The target is a 2'-5' RNA ligase from Chitinophaga, or possibly one domain of it. Its binding site is formed mostly by strands and loops, with aromatic and aliphatic side chains interspersed among polar and basic ones. All structures and binding effects here come from computation, with nothing measured.

Target sequence: MNFERGEQPHRPRVVQNRPSSQGGYGGNRDFGNSYNRGNRFNQGNNRPAPKRRFNKPPRQEKKIYFIALLPTAEAGKEIIRLKQEFAEHYGARFALKVLPHITLQVPFTADPFLEKTLTAGLAEFAASAQPFEVTLNGFGTSLFKAQRILYIKVAQEPAIMNIHKELVTFLRREFGFSRMLARDTFRPHVTVAFNDLTAPQLEAAWPEYEHRPFNISFKVNNLYFMRHNGSSWEVLQKCRLGQPL

The starting design, a helical minibinder of 74 residues: NEAVRMATEEIFENYKPSESKVVKKFLADVISPFLEGKKITKEQAQKALDSYKDEDKEEYEEAAEVAKYFIDLI

Structure prediction before any mutation:
């Protein structure tokens, strides 16, 4: 599966929404003695300028991004067949709007001018990692009264668990992601049905999937930095795993 | 739109394992109805969060981060 659109490096702002305080306070002082320091070239590094956050919501030019692994074309076709089969048999078809993927960093908003910086950082991160295999094995569901998901389980092998941990640590340290956004909890999966999947539909389907065999493996050679363009998800950058020598 | 729904589902799955009672309540009161197709405004989501303010402080703060993330999406 290849999503190679939009591969330009940009520098998105990482954790949005917390307006950097207005206070970038110049190299001489001390602290903030006064708010009328006039121009704040230096954006204070600390966002909480407490109050400041107040709260002017940003203009809504922000975009939504996520970071994922994509299956090979052959594995992706099998996953698409499962999504199509589910839609035909049980009715939920929203998952067909998104290509098969394994999310490493859940979606986040950022200012597009930060895309170049984040793209460059992800390329450096990816270069320090190595390709690995992913194994898909069997199906799972999340049972909750109001919403359900049916998914393919991803084997929680060291390579994928470690690259996720390293990625979220990198995002927190280098880009200021909060621990809420870049969480350590990780349950890798490939979604087959969600969003328009109702509890009755899942209850009707689950006996078919609970013990259904599904076992495929594929090599992962890249991380994918994804951006939503208003109509669909596009690949902003394909970040190769492994050091160039 | 589909990006918001996908992002909201990722929040739901990411926080469903939380042991926080307050996070689970926000998922049930706000996130799940939204995913079922109910219209949820920023004000409604904030009001739900505010109704938990007397709960355990740490659990409330985690729920507030989830709520802020959701409110920023919608």
């Amino acid at each position: 599966m290849n999503f190679e659109r939009g591969e330009q490096p940009h520098r998105p702002r990482v954790v949005q929404n917390r307006p950097s305080s207005q206070g970038g306070y110049g190299g001489n002082r001390d602290f903030g003695n006064s708010y009328n320091r006039g121009n704040r070239f230096n954006q204070g590094n600390n966002r909480p300028a407490p109050k400041r956050r107040f709260n002017k919501p940003p203009r809504q030019e922000k975009k939504i991004y996520f970071i994922a692994l994509l299956p090979t074309a052959e594995a992706g076709k099998e996953i698409i067949r499962l999504k199509q089969e589910f839609a035909e048999h049980y009715g939920a078809r929203f998952a067909l709007k998104v290509l098969p993927h394994i999310t490493l960093q859940v979606p986040f908003t950022a200012d597009p001018f930060l895309e170049k910086t984040l793209t460059a950082g992800l390329a450096e991160f990816a270069a320090s990692a190595q390709p690995f295999e992913v194994t898909l094995n069997g199906f799972g569901t999340s049972l909750f009264k109001a919403q359900r998901i049916l998914y393919i389980k991803v084997a929680q092998e060291p390579a994928i668990m470690n690259i996720h941990k390293e990625l979220v640590t990198f995002l927190r340290r280098e880009f200021g992601f909060s621990r809420m956004l870049a969480r350590d909890t990780f349950r890798p999966h490939v979604t087959v049905a969600f969003n328009d999947l109702t509890a009755p539909q899942l209850e009707a389907a689950w006996p078919e999937y609970e013990h259904r065999p599904f076992n495929i493996s594929f090599k992962v050679n890249n991380l994918y930095f994804m951006r939503h363009n208003g109509s669909s998800w596009e690949v902003l950058q394909k970040c190769r795993l492994g050091q160039p020598l | 739109n589909e990006a918001v729904r996908m992002a909201t589902e990722e929040i739901f799955e990411n926080y469903k394992p939380s042991e926080s009672k307050v996070v689970k309540k926000f998922l049930a009161d706000v996130i799940s109805p939204f995913l079922e197709g109910k219209k949820i405004t920023k004000e409604q989501a904030q009001k739900a969060l505010d109704s938990y303010k007397d709960e355990d402080k740490e659990e409330y703060e985690e729920a507030a981060e989830v709520a802020k993330y959701f409110i920023d999406l919608i």

The binder meets the site mainly through helices 1 and 4. Each design is made from the baseline, the best design so far, and compared with it. Substitutions are always in the binder.

What does A28V do in helix 2, where Ala28 has no stable contact with the target? Predicted affinity is lower. Valine finds no lasting partner either, so contacts do not explain the loss, though its branched side chain generally suits a helix less well.

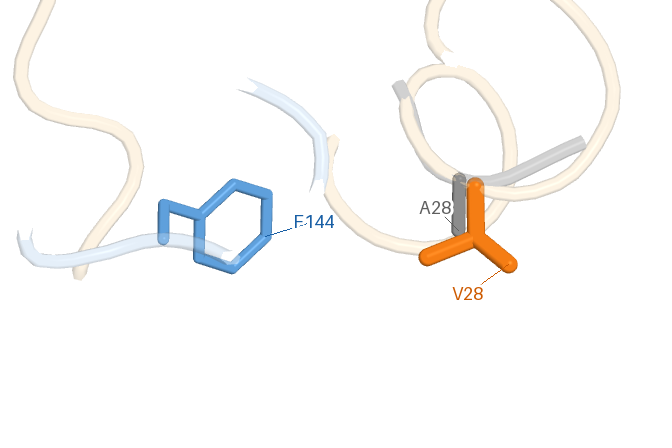
A28V near target Phe144, with the old side chain gray, the new one orange and target residues blue. Here and below, any dashes link polar atoms that lie close in one sampled model; some don't hold up in repeat predictions, and the text doesn't count them.

How about R5G/E9I in helix 1, where Arg5 lies against target Asn195 and Glu9 against target Phe194? By the model, this design is less likely to bind. It has no reliable pose, so its contacts cannot be read. Glycine may loosen the helix, but either substitution could be responsible.

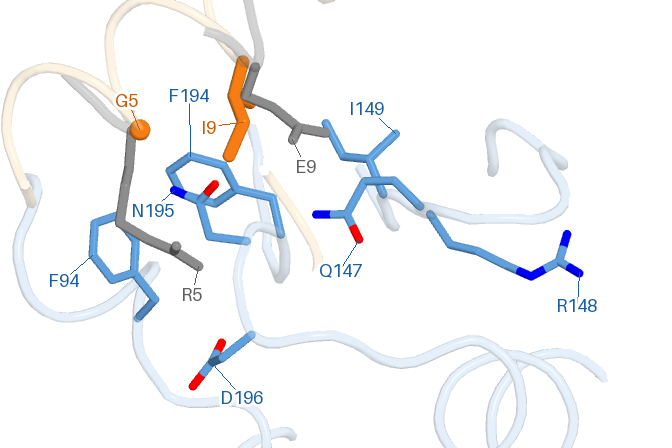
R5G/E9I laid onto the earlier pose, near target Phe94, Phe194 and Asn195.

What if Arg5 changes along with Glu10, which hydrogen-bonds to target Thr103 and touches Pro107, in R5I/E10W? Predicted affinity is about the same, and the baseline stays. In a shifted pose, Ile5 meets target Phe94, Phe194 and Asn195, while Trp10 meets Val106, Met180 and Arg183. The added packing may offset the lost hydrogen bond.

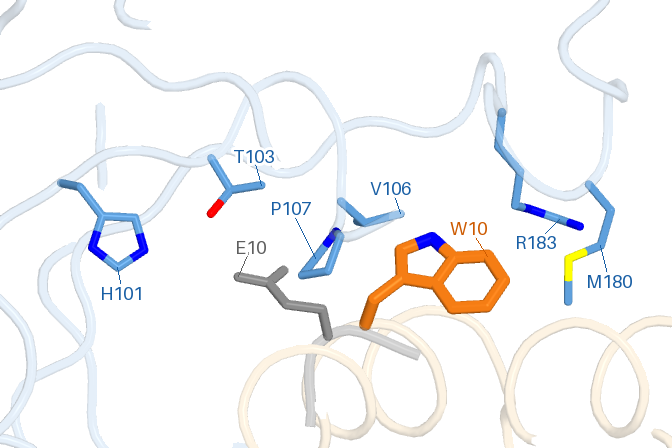
E10W among target Thr103, Val106, Met180 and Arg183.

Where does E2I/E13I lead, given that Glu2 rests on target Phe94 and Glu13 on target Ile149? The modelled interaction gets stronger, making this the baseline. Ile2 keeps Phe94 and adds target Lys97. Ile13 extends to target Tyr151, Arg187 and His189, and its backbone hydrogen-bonds to Arg187. Nonpolar side chains probably suit these surfaces better than carboxylates, though the credit cannot be divided.

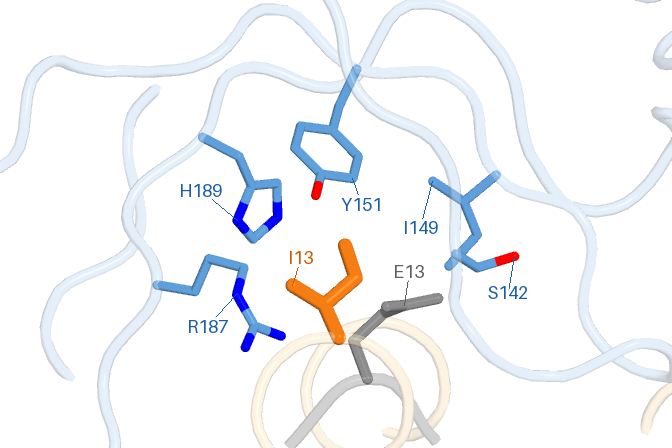
E13I beside target Ile149, Tyr151, Arg187 and His189.

Now take I13K/N14Q: what follows from changing that isoleucine and Asn14, which hydrogen-bonds to target Thr185 and the Arg187 backbone? Predicted affinity is lower. The binder moves, and Lys13 hydrogen-bonds to target His189 and Thr191 but leaves Tyr151 and Arg187. Gln14 only grazes the surface. The new bonds apparently fail to repay what is lost.

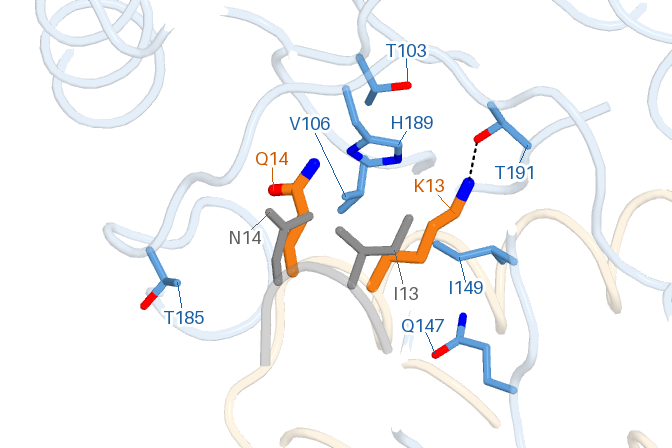
I13K/N14Q near target Ile149, Thr185, His189 and Thr191.

What about A3K/E10D? Ala3 sits against target Ile64, His228 and Trp233, and Glu10 now hydrogen-bonds to target Thr103 and His189. The model makes binding far less likely. In an altered pose, Lys3 retains only Ile64 and Asp10 only target Val106. Lysine may be too large for its niche, and aspartate too short to reach glutamate's partners.

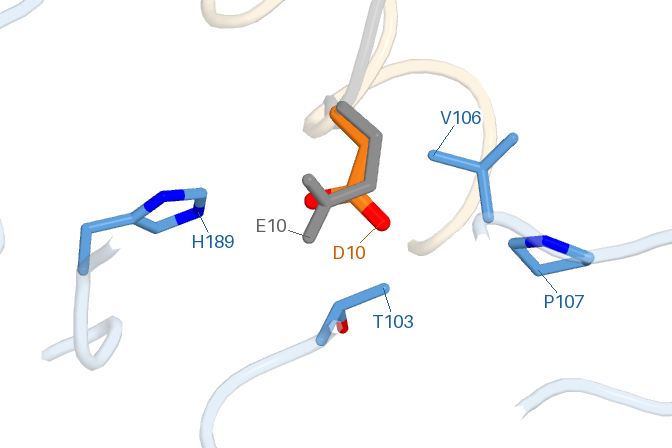
E10D near target Thr103, Val106 and His189.

Consider E9L/I13V, with Glu9 now hydrogen-bonded to target Thr191 and Ile13 on the patch around target Tyr151: which way does it go? The modelled interaction weakens. As the pose shifts, Leu9 packs against target Ile149 and Phe194 but cannot form the hydrogen bond, and Val13 loses Tyr151 and Arg187. Either loss could matter.

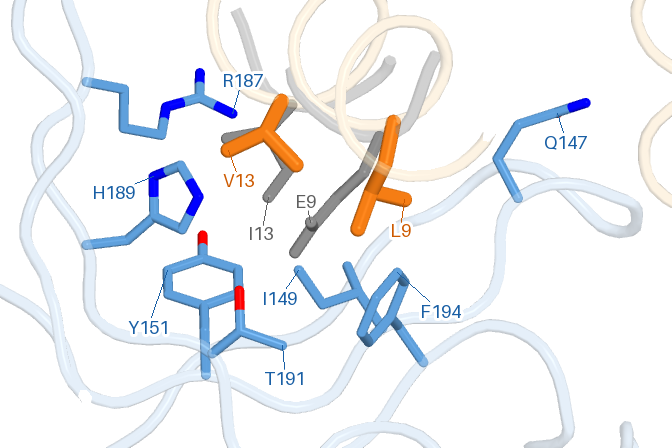
E9L/I13V near target Ile149, Tyr151, Thr191 and Phe194.

How does R5K/Y69F fare? Arg5 touches target Phe94 and hydrogen-bonds to Asn195. Tyr69, in helix 4, lies on target Val106, Pro107 and Leu181 and hydrogen-bonds to the Pro107 backbone. Binding is less likely, by the model. Lys5 preserves arginine's contacts, whereas Phe69 holds none steadily in the changed pose. That suggests, without proving, that the tyrosine hydroxyl helps seat helix 4.

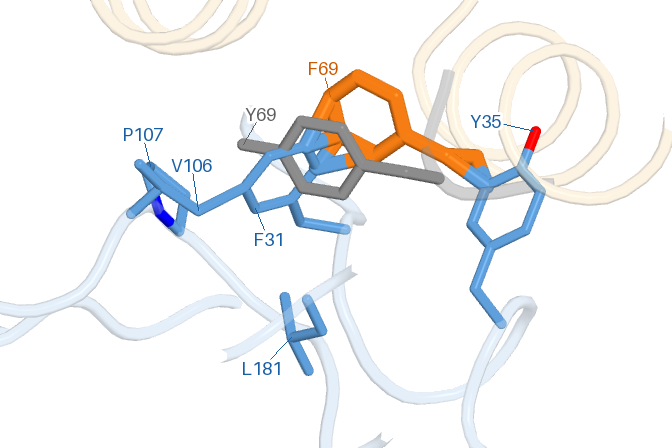
Y69F near target Val106, Pro107 and Leu181.

And E9Y alone, replacing the glutamate that touches target Ile149, Thr191 and Phe194? Predicted affinity is essentially unchanged, so the baseline stands. The binder resettles with Tyr9 against target Gln147, Phe194 and Asn195, hydrogen-bonded to the Asn195 backbone. One polar anchor seems to stand in for another.

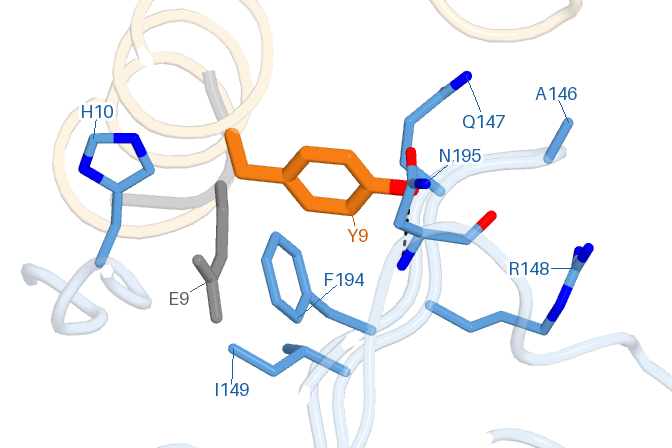
E9Y beside target Gln147, Phe194 and Asn195.

What comes of A28K/E65D, when Ala28 has no steady partner and Glu65, in helix 4, touches target Met180 and hydrogen-bonds to its backbone? Predicted affinity is higher, and both substitutions enter the baseline. Neither new residue contacts the target consistently, although binder Lys16 now meets target Arg187. The contacts offer no clear explanation.

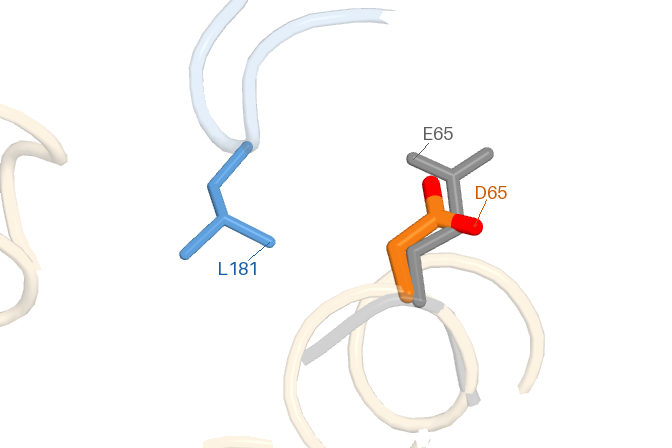
E65D near target Leu181, with the old binder laid onto the new pose.

Does E19D matter, in a loop where Glu19 makes no lasting target contact? The model finds this design more likely to bind, and it becomes the baseline. Asp19 merely brushes target Thr185, but the pose shifts: binder Ala3 and Met6 reach target Pro107, and binder Glu9 hydrogen-bonds to target His189. Some other contacts lapse, and the benefit is probably indirect.

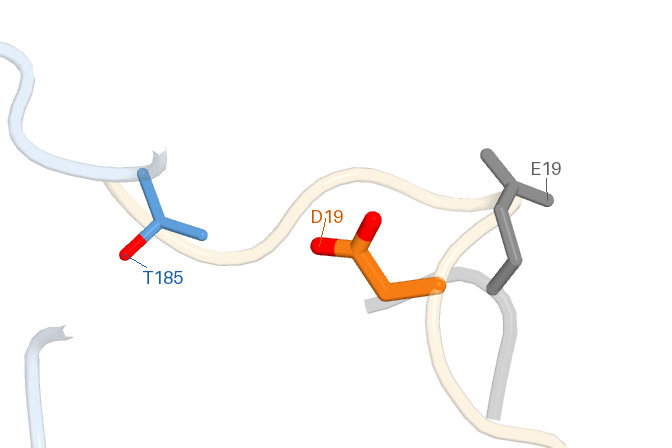
E19D near target Thr185, with the old binder laid onto the new pose.

What happens with A3L/E10L, where Ala3 touches target Ile64, Pro107 and Trp233, and Glu10 still bonds to target Thr103 and His189? The modelled interaction gets much weaker. Leu3 meets target Ile64, His228 and Trp233, and Leu10 lies on Thr103, Val106 and Pro107 without hydrogen bonds. Bulk at position 3 may displace the helix, leaving too little packing to repay the lost bonds.

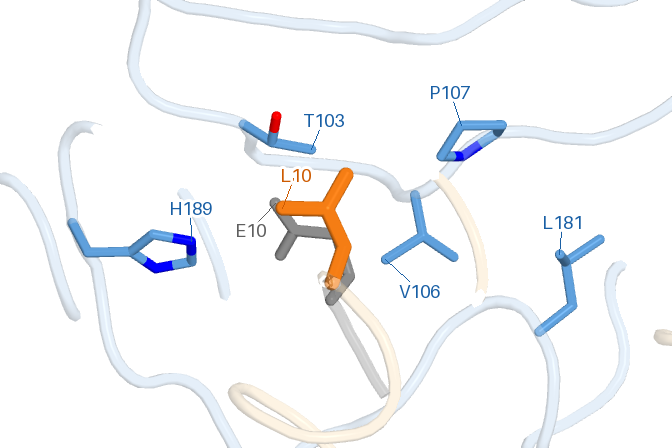
E10L near target Thr103, Val106, Pro107 and His189.

Suppose we make I13V/K16A, with Ile13 on target Ile149, Tyr151 and His189 and Lys16 just skimming target Arg187: what then? Predicted affinity rises, giving a new baseline. In the adjusted pose Val13 keeps that packing, though not the backbone bond to Arg187. Ala16 meets target Phe144, and binder Pro17 settles against Arg187. Removing a positive charge near arginine may help. Valine also appeared in the unfavorable E9L/I13V, so its value may depend on context.

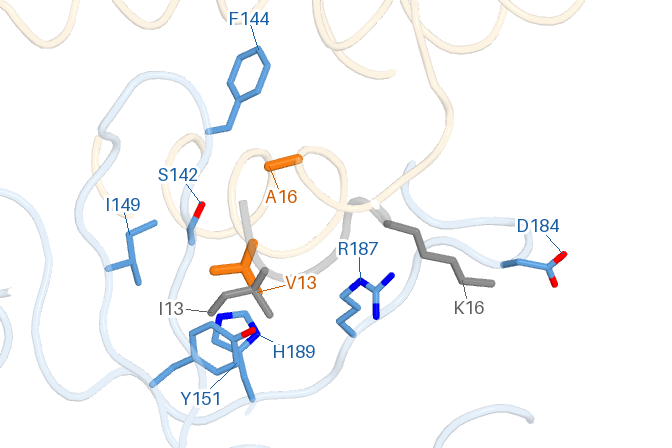
I13V/K16A near target Phe144, Ile149, Tyr151 and Arg187.

What does M6Q/E10A bring? Met6 nestles among target Phe66, Val98, Pro107 and Trp233, while Glu10 hydrogen-bonds to target Thr103. Predicted affinity is far lower. The pose changes, with Gln6 hydrogen-bonding to target His228 and the Ser231 backbone, and Ala10 touching only Pro107. Vacating a hydrophobic pocket while giving up the Thr103 bond plausibly explains the drop.

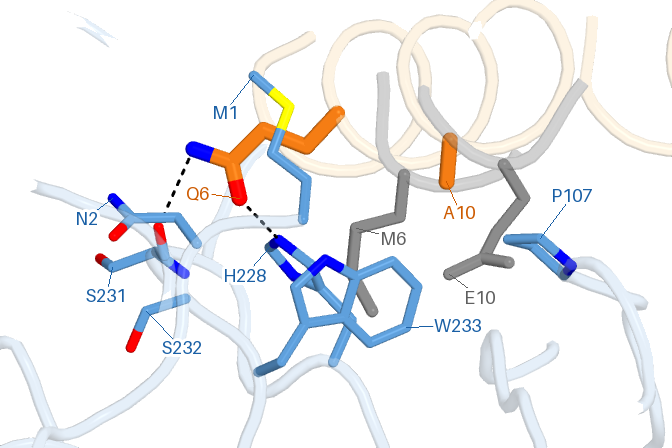
M6Q/E10A near target Pro107, His228 and Trp233, with the old binder laid onto the new pose.

How does the model treat R5T/E9D, where Arg5 hydrogen-bonds to target Asn195 and Glu9 to target His189 and Thr191? It rates binding much less likely. The binder shifts, Thr5 only touches Asn195, and Asp9 only target Phe194. Since aspartate keeps the charge, lost reach is a likely cause.

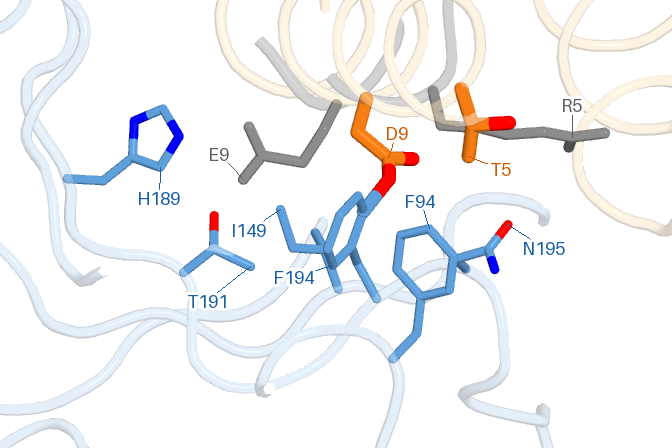
R5T/E9D near target Phe94, His189, Thr191 and Asn195.

What of Y15D/D72H? Tyr15, in helix 1, covers target Met180, Leu181 and Thr185 and hydrogen-bonds to the Leu181 backbone. Asp72, in helix 4, scarcely reaches target Thr109. The modelled interaction weakens sharply. In a different pose, Asp15 forms a salt bridge with target Arg183 and a hydrogen bond with Thr185, and His72 hydrogen-bonds to Thr109. These exposed polar links probably cannot replace the ring's packing.

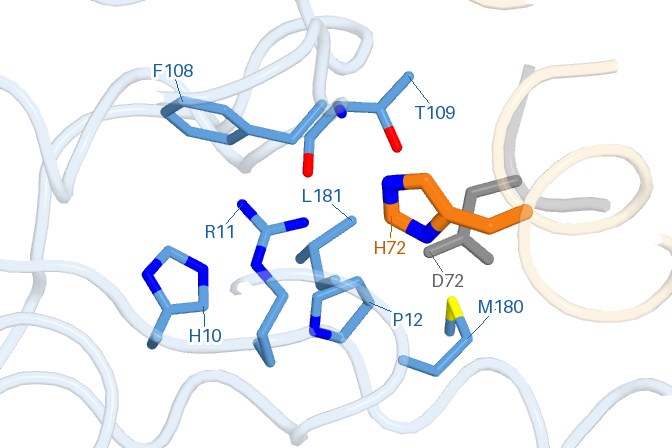
D72H near target Phe108 and Thr109.

The best design overall is therefore the baseline reached with I13V/K16A. Relative to the start it carries E2I/E13V/K16A/E19D/A28K/E65D, with far higher predicted affinity and a confidently modelled interface.

Final sequence: NIAVRMATEEIFVNYAPSDSKVVKKFLKDVISPFLEGKKITKEQAQKALDSYKDEDKEEYEEAADVAKYFIDLI

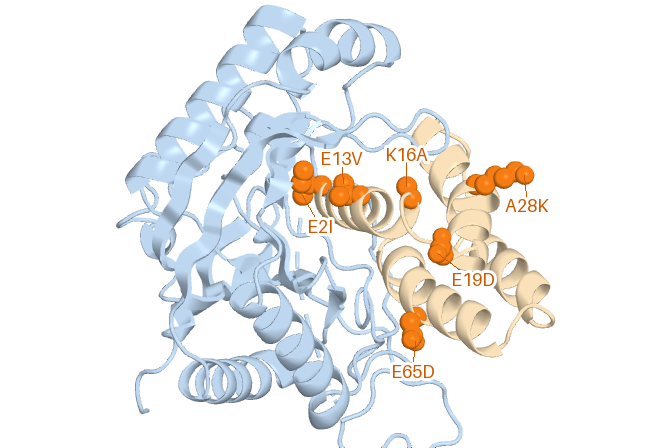
The final complex, target pale blue and binder pale orange, with side chains that differ from the start as orange spheres.

So what does this target want? The predictions favor a helix 1 with a nonpolar face: Ile2 against target Phe94 and Trp233, a small Ala3, Met6 in the pocket by target Phe66 and Val98, and valine or isoleucine at position 13 against target Ile149 and Tyr151. Between these they favor side chains long enough to reach polar partners, with Arg5 at target Asn195, Glu9 at His189 and Thr191, and Glu10 at Thr103. Tyrosine at 9 is tolerated, as are isoleucine at 5 and tryptophan at 10 together.

Binder Asn14 and Ala16 continue the interface at target Arg187 and Phe144, while binder Tyr15 and Tyr69 supply both packing and hydrogen bonds around target Met180. The predictions argue against enlarging position 3, making 6 polar, putting lysine at 13, shortening 9 or 10, or replacing either tyrosine, though each of those warnings comes from paired substitutions.